# Fitting a minibinder to a putative bacterial protease/amidase

How does a small protein grip a surface where greasy and charged groups sit side by side? This site on a putative intracellular protease/amidase from bacteria mixes aromatic and aliphatic side chains with acids and lysines, many of them on loops. A binder has to cover the nonpolar parts while leaving the charges either wet or suitably paired.

The target's sequence is: MKMIKKGMMVLACCAIFSSVNTANAQTLKSNQMKKKILFVVTSHDKKGSTGEATGYYLGEVSHAWKVLKEAGYEIDFVSPKGGNPPVDGFDLSDAVNKEFWEDQVDHQKISNSHKPSEIKAEEYLAIYYAGGHGAVWDLPDNQEIAAIASKIYENNGVVSAVCHGPAGLVNIRLSNGKFLIDGKKVSGFTNEEETAVKLEKVVPFLLEDLLKERGGIYEKSGPWQEHVVTDQRLVTGQNPQSAKAVGEGVKKALENL

The starting minibinder's sequence is: QRKYDFSEADRQLVVSDIRSLRDALAAGDPNDFYMRFVESQLRGSLEFARENLPPEFVEEALA

Predicted structure:
Amino acid sequence: MKMIKKGMMVLACCAIFSSVNTANAQTLKSNQMKKKILFVVTSHDKKGSTGEATGYYLGEVSHAWKVLKEAGYEIDFVSPKGGNPPVDGFDLSDAVNKEFWEDQVDHQKISNSHKPSEIKAEEYLAIYYAGGHGAVWDLPDNQEIAAIASKIYENNGVVSAVCHGPAGLVNIRLSNGKFLIDGKKVSGFTNEEETAVKLEKVVPFLLEDLLKERGGIYEKSGPWQEHVVTDQRLVTGQNPQSAKAVGEGVKKALENL
Amino acid sequence: QRKYDFSEADRQLVVSDIRSLRDALAAGDPNDFYMRFVESQLRGSLEFARENLPPEFVEEALA
């Protein structure tokens, strides 16, 4: 009990009978106060001129969330517009998707996502960019979120992304003026995968190409194969199938700090 | 098997997902590796919807 230590040293211990249960709850909560991870989700709801719906890909949120929540991290959500971002890949036959959607606390958090201006970067040990095609429209040029990610990284935190989420990384600059991804191994949704879903002429850029253009050492496996790359404190995954493994990579990177 | 409690918004999201998967499967080459993945997802989503939604939502998604 922190307050007892200062002005209440005369007590010498937590002898107050009602504090036994409160102390346990506060101790657990206090031990996790700086164990927060920020999830970034797109606010963009349409695939360019097609008019077809898009949003954050539910499985890329839920599968990373489950790994990190089970490891004891609290998760907050930010989106470029805040509020209730559009969801894509709404498949509740996936048990992890269903578990996330039924979680009263965290479902409410993503449905009432923070605006970037509400985020205090120093509260977070890591930042995770979920994908979904919408990410390529509104994440690359979001300077506020890029600044948050840069601050987390430079405060010895972890930056991570999966699928189209790496579109949020392409313009992150560090204090030395260089792009975060310049000279680092990175993965993201491949040109082959973009062609397979027939969106290569719809997206504003090909993510694989832009990652390379920013100086990333791009790595991939075959289409729809799990692929995760860790380079220092940057953890990136190729596709939706990689989301759980990115979550595990973030967990491992945080444990090695 | 536990039935999922739906809001109206959640029911519409399930219907939209099934429609998107059905349309993708109908447009694609059935021997494409990606189309096998789409077919598997569609089957799972339909099975979930049939067990957890009133039949009219499944009928709407397939119309």

All structures and outcomes here are computed predictions, and real binding may differ.

1. D23R reverses a charge on the binder's first helix, where Asp23 has no steady contact with the target. What is the expected affinity change? A decrease. The variant cannot be placed reliably on the target, and the contacts do not explain why.

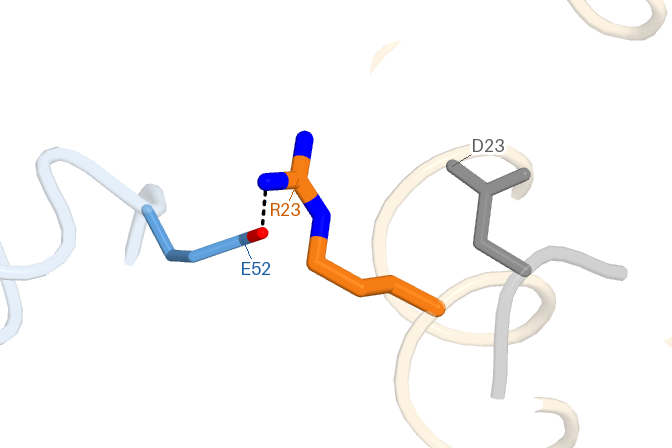
D23R near target Glu52, with the old side chain in gray, the new one in orange and the target's residues in blue. Only one of the repeated predictions is pictured each time, with dashes for its possible hydrogen bonds; the discussion ignores those that don't recur across predictions.

2. Y34V shrinks Tyr34, which lies in the binder's second helix against target Val197 and Trp224. What is the predicted effect on binding? Negative. No clear binding position emerges. Valine is probably too short to replace a ring lying against tryptophan, and its branched shape is less suited to a helix.

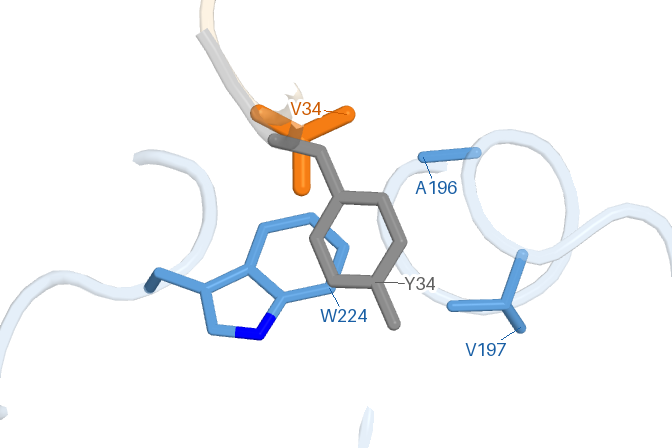
Y34V with target Ala196, Val197 and Trp224.

3. R2N, D17H and F48A come together. The binder's loop residue Arg2 has no regular partner, Asp17 in its first helix meets target Phe90, and Phe48 in its second covers target Leu92, Ser93 and Lys98. Is predicted binding gained or reduced? Reduced, and the placement becomes uncertain. Losing the large ring is a plausible cause, though this trial cannot separate the mutations.

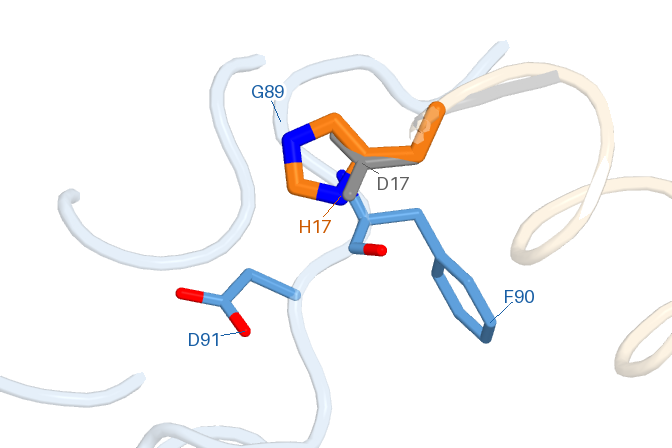
D17H laid onto the earlier design's pose, with target Gly89, Phe90 and Asp91.

4. D10I replaces Asp10 in the binder's first helix, which rests against target Trp101 and hydrogen-bonds to it. Would this variant outcompete the best design so far? No, it is expected to lose by a wide margin. Its position on the target is unresolved. A carboxylate can accept a hydrogen bond from tryptophan's ring NH and isoleucine cannot, which may matter more than added nonpolar surface.

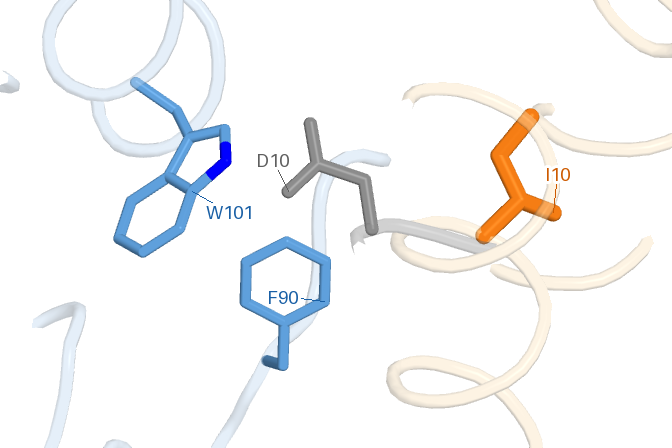
D10I laid onto the earlier design's pose, with target Phe90 and Trp101.

5. R2P, D10A and G44K alter the binder's unengaged Arg2, its Asp10 beside target Trp101, and Gly44, which grazes target Ser93 from the second helix. How is affinity expected to change? It falls steeply, with no dependable pose. Alanine, like isoleucine, gives up the hydrogen bond to Trp101, although the proline or lysine could also contribute.

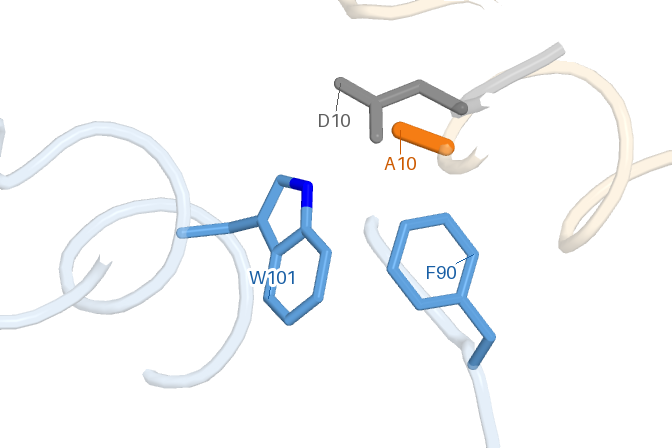
D10A overlaid on the earlier design's pose, beside target Phe90 and Trp101.

6. Q41I, G44D and F48L all fall in the binder's second helix. Gln41 brushes target Tyr57 and Asp91, Gly44 just reaches target Ser93, and Phe48 covers the target's Leu92 patch. What is the modelled effect on binding? Strongly negative. The binder finds no convincing position. Leucine may fit less well than a flat ring, and a new acid may sit poorly near target Asp91, but no mutation can be singled out.

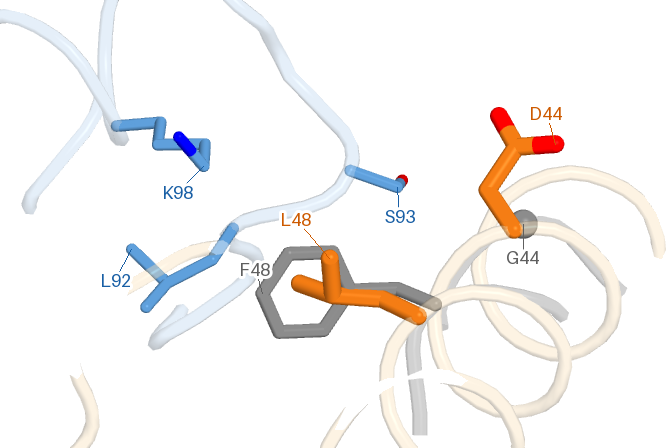
F48L and G44D laid onto the earlier design's pose, with target Leu92, Ser93 and Lys98.

7. F33A, Q41E and S45N change the same helix. Binder Phe33 leans on target Trp224, Gln41 skims target Tyr57 and Asp91, and Ser45 hydrogen-bonds to that aspartate. Does computed binding rise or fall? It falls, and the complex is poorly defined. Glutamate might repel Asp91, or asparagine might miss serine's hydrogen bond, but the effects are entangled.

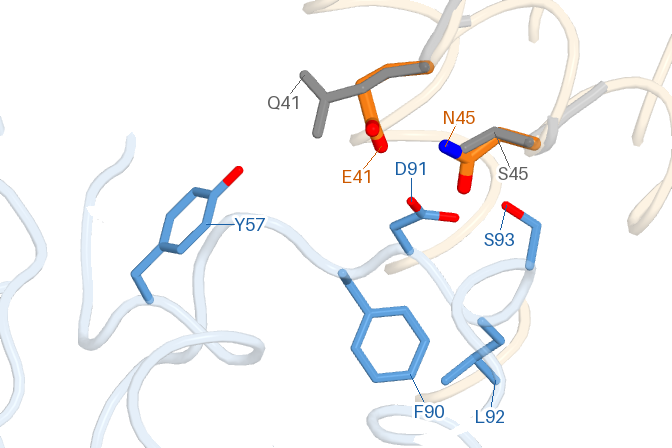
Q41E and S45N overlaid on the earlier design's pose, with target Tyr57, Phe90, Asp91, Leu92 and Ser93.

8. F48E changes only the binder's ring over target Leu92, Ser93 and Lys98. Would it beat the best design so far, still the starting sequence? No, it is predicted to lose badly, with no trustworthy placement. Glutamate could in principle pair with lysine, but this patch seems to prefer a broad nonpolar face, consistent with the earlier alanine and leucine variants.

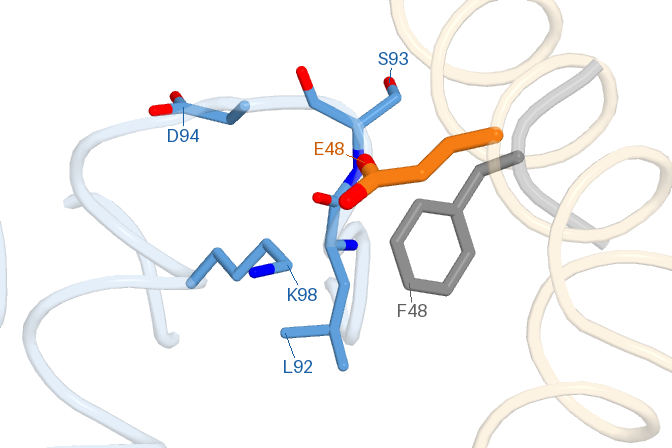
F48E laid onto the earlier design's pose, with target Leu92, Ser93, Asp94 and Lys98.

9. D17H now appears alone, replacing the binder's acid that lies against target Phe90. What is the expected affinity change? A large increase, making this the best design so far. His17 keeps the Phe90 contact and also reaches target Gly89 and Asp91. A mostly neutral ring probably suits phenylalanine better, and it removes a negative charge near Asp91. The loss in trial 3 therefore points to the accompanying mutations.

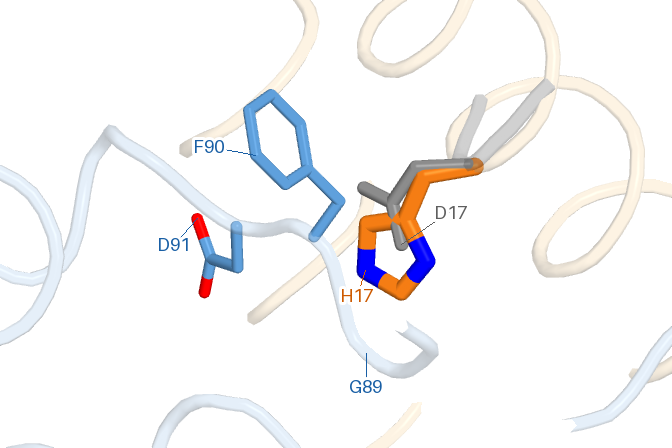
D17H with target Gly89, Phe90 and Asp91.

10. S45P, made with His17 in place, replaces the binder's serine that hydrogen-bonds to target Asp91. What is the predicted effect on binding? Strongly negative. Pro45 still touches Asp91, but the hydrogen bond is gone. Elsewhere, binder Tyr34 loses target Trp224, while binder Asp29 gains a salt bridge to target Lys198. Proline cannot donate a hydrogen bond and may distort the second helix, which would account for those distant shifts.

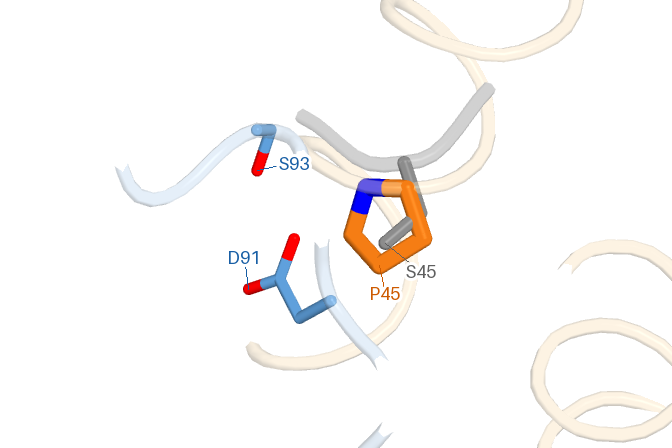
S45P with target Asp91 and Ser93.

11. F6Y adds a hydroxyl to Phe6, a binder loop residue resting on target Leu92. Is modelled binding gained or reduced? Gained, and the mutation is carried forward with D17H. Tyr6 stays against Leu92 and forms a hydrogen bond to target Glu102. The likely advantage is that the ring keeps its packing while its tip gives a nearby acid a partner.

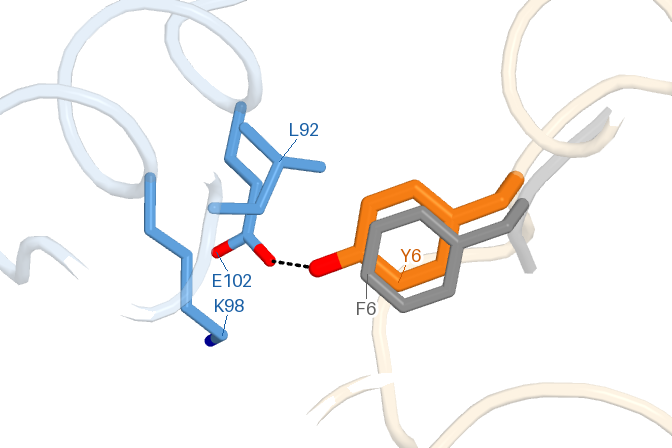
F6Y with target Leu92, Lys98 and Glu102.

12. S16A removes a hydroxyl from the binder's first helix, where Ser16 makes no lasting target contact. Would this variant outcompete the best design so far? Plausibly not, as they are predicted to be about evenly matched. Ala16 does not engage the target either, which probably explains the tie. Serine stays.

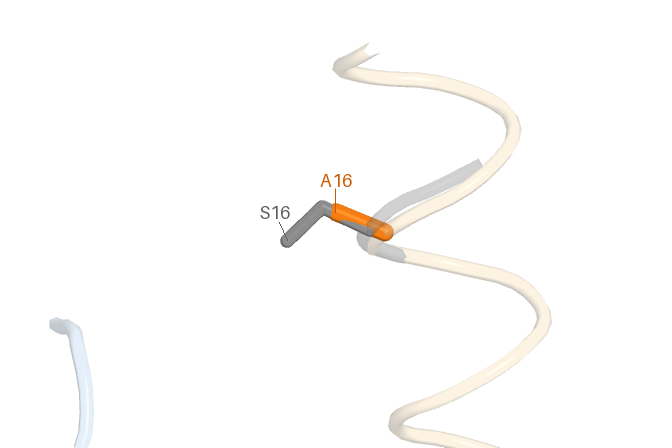
S16A, with no target residue close enough to be drawn.

13. Y4H, F33W and F48D each replace an aromatic residue of the binder. Tyr4, in a loop, touches target Glu102, Phe33 meets target Trp224, and Phe48 spans target Leu92, Ser93 and Lys98. What change in affinity is expected? A large decrease, with no reliable bound arrangement. An acid at position 48 echoes trial 8 and is a likely cause, though the other mutations may share the blame.

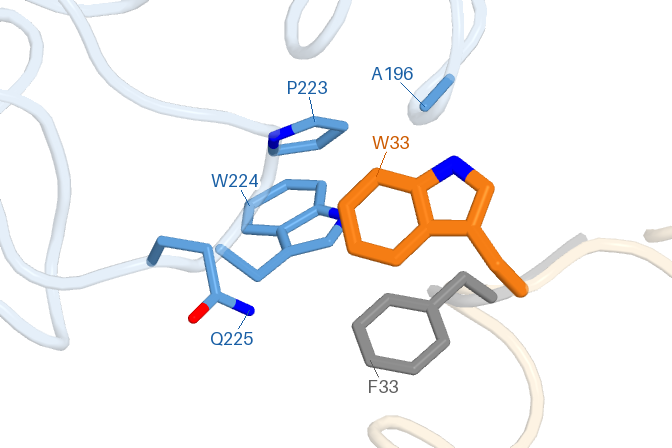
F33W laid onto the earlier design's pose, with target Ala196, Pro223, Trp224 and Gln225.

14. D29S changes Asp29, a binder loop residue with no stable target contact in the best design so far. What is the computed effect on binding? Neutral, so aspartate stays. Yet Ser29 hydrogen-bonds to the backbone of target Ala196, the backbone of binder Gly28 bonds to target Lys198, and binder Asn31 settles against target Ala196 and Pro223. These new hydrogen bonds may do little more than replace bonds to water.

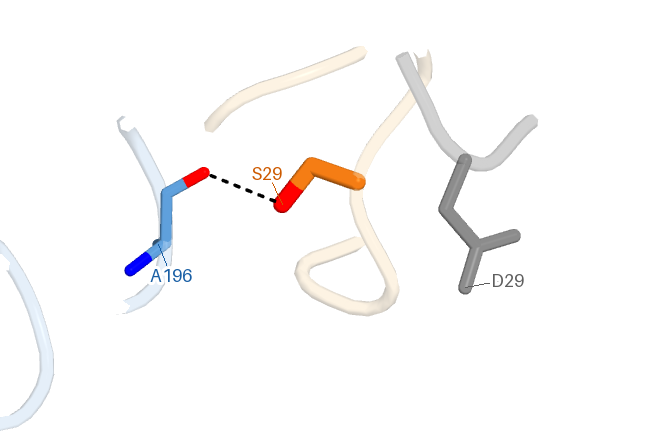
D29S with target Ala196.

15. D29S returns alongside F33A and S40D. Binder Phe33 lies against target Trp224, while neither Asp29 nor the second helix's Ser40 has a steady partner. Is predicted binding gained or reduced? Gained, and all three mutations are kept. The loop contacts from trial 14 reappear, Ala33 sits against target Pro223, and Asp40 has no consistent target contact. Since D29S alone is neutral, the gain presumably needs one or both of its companions. A smaller residue at position 33 may let the neighboring loop fit more comfortably, but F33A is never tested alone and also appears in the losing trial 7.

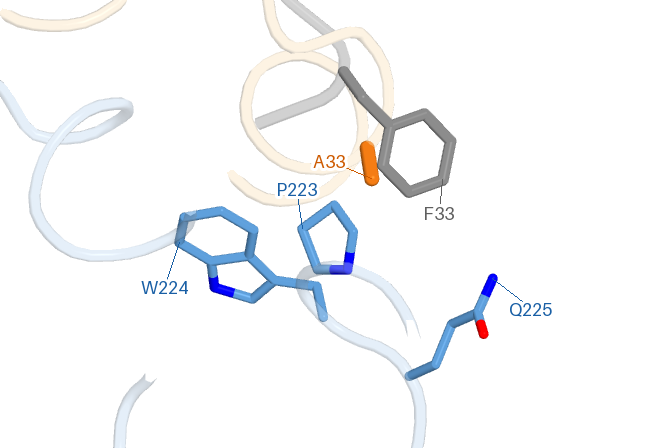
F33A with target Pro223, Trp224 and Gln225.

The best design overall carries F6Y, D17H, D29S, F33A and S40D. It is predicted to bind far better than the start, with a confidently modelled interface.

Its sequence is: QRKYDYSEADRQLVVSHIRSLRDALAAGSPNDAYMRFVEDQLRGSLEFARENLPPEFVEEALA

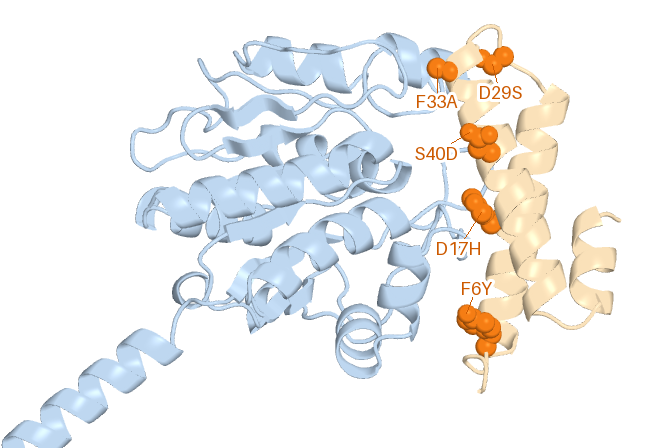
The whole final complex, with the target in pale blue, the binder in pale orange and side chains that differ from the start as orange spheres.

The predictions favor a binder that covers the target's Phe90 and Leu92 loop while pairing with the polar groups around it. On the binder's first helix, that means nonpolar Leu13 and Val14 against Phe90, histidine rather than aspartate at 17, and a hydrogen-bond acceptor at 10 for target Trp101. Tyrosine at binder position 6 serves both target Leu92 and Glu102.

On the second helix, they favor a small hydrogen-bond donor at 45 for target Asp91, with aromatic rings at 48 for the Leu92 patch and at 34 for target Val197 and Trp224. Binder Phe37 also meets Trp224, though it is never varied. Alanine at 33 is favored in the company of Ser29 and Asp40.

The changes to avoid, by these predictions, are an acid at binder position 48, a nonpolar residue at 10, valine at 34, proline at 45 and, for reasons the contacts do not reveal, arginine at 23.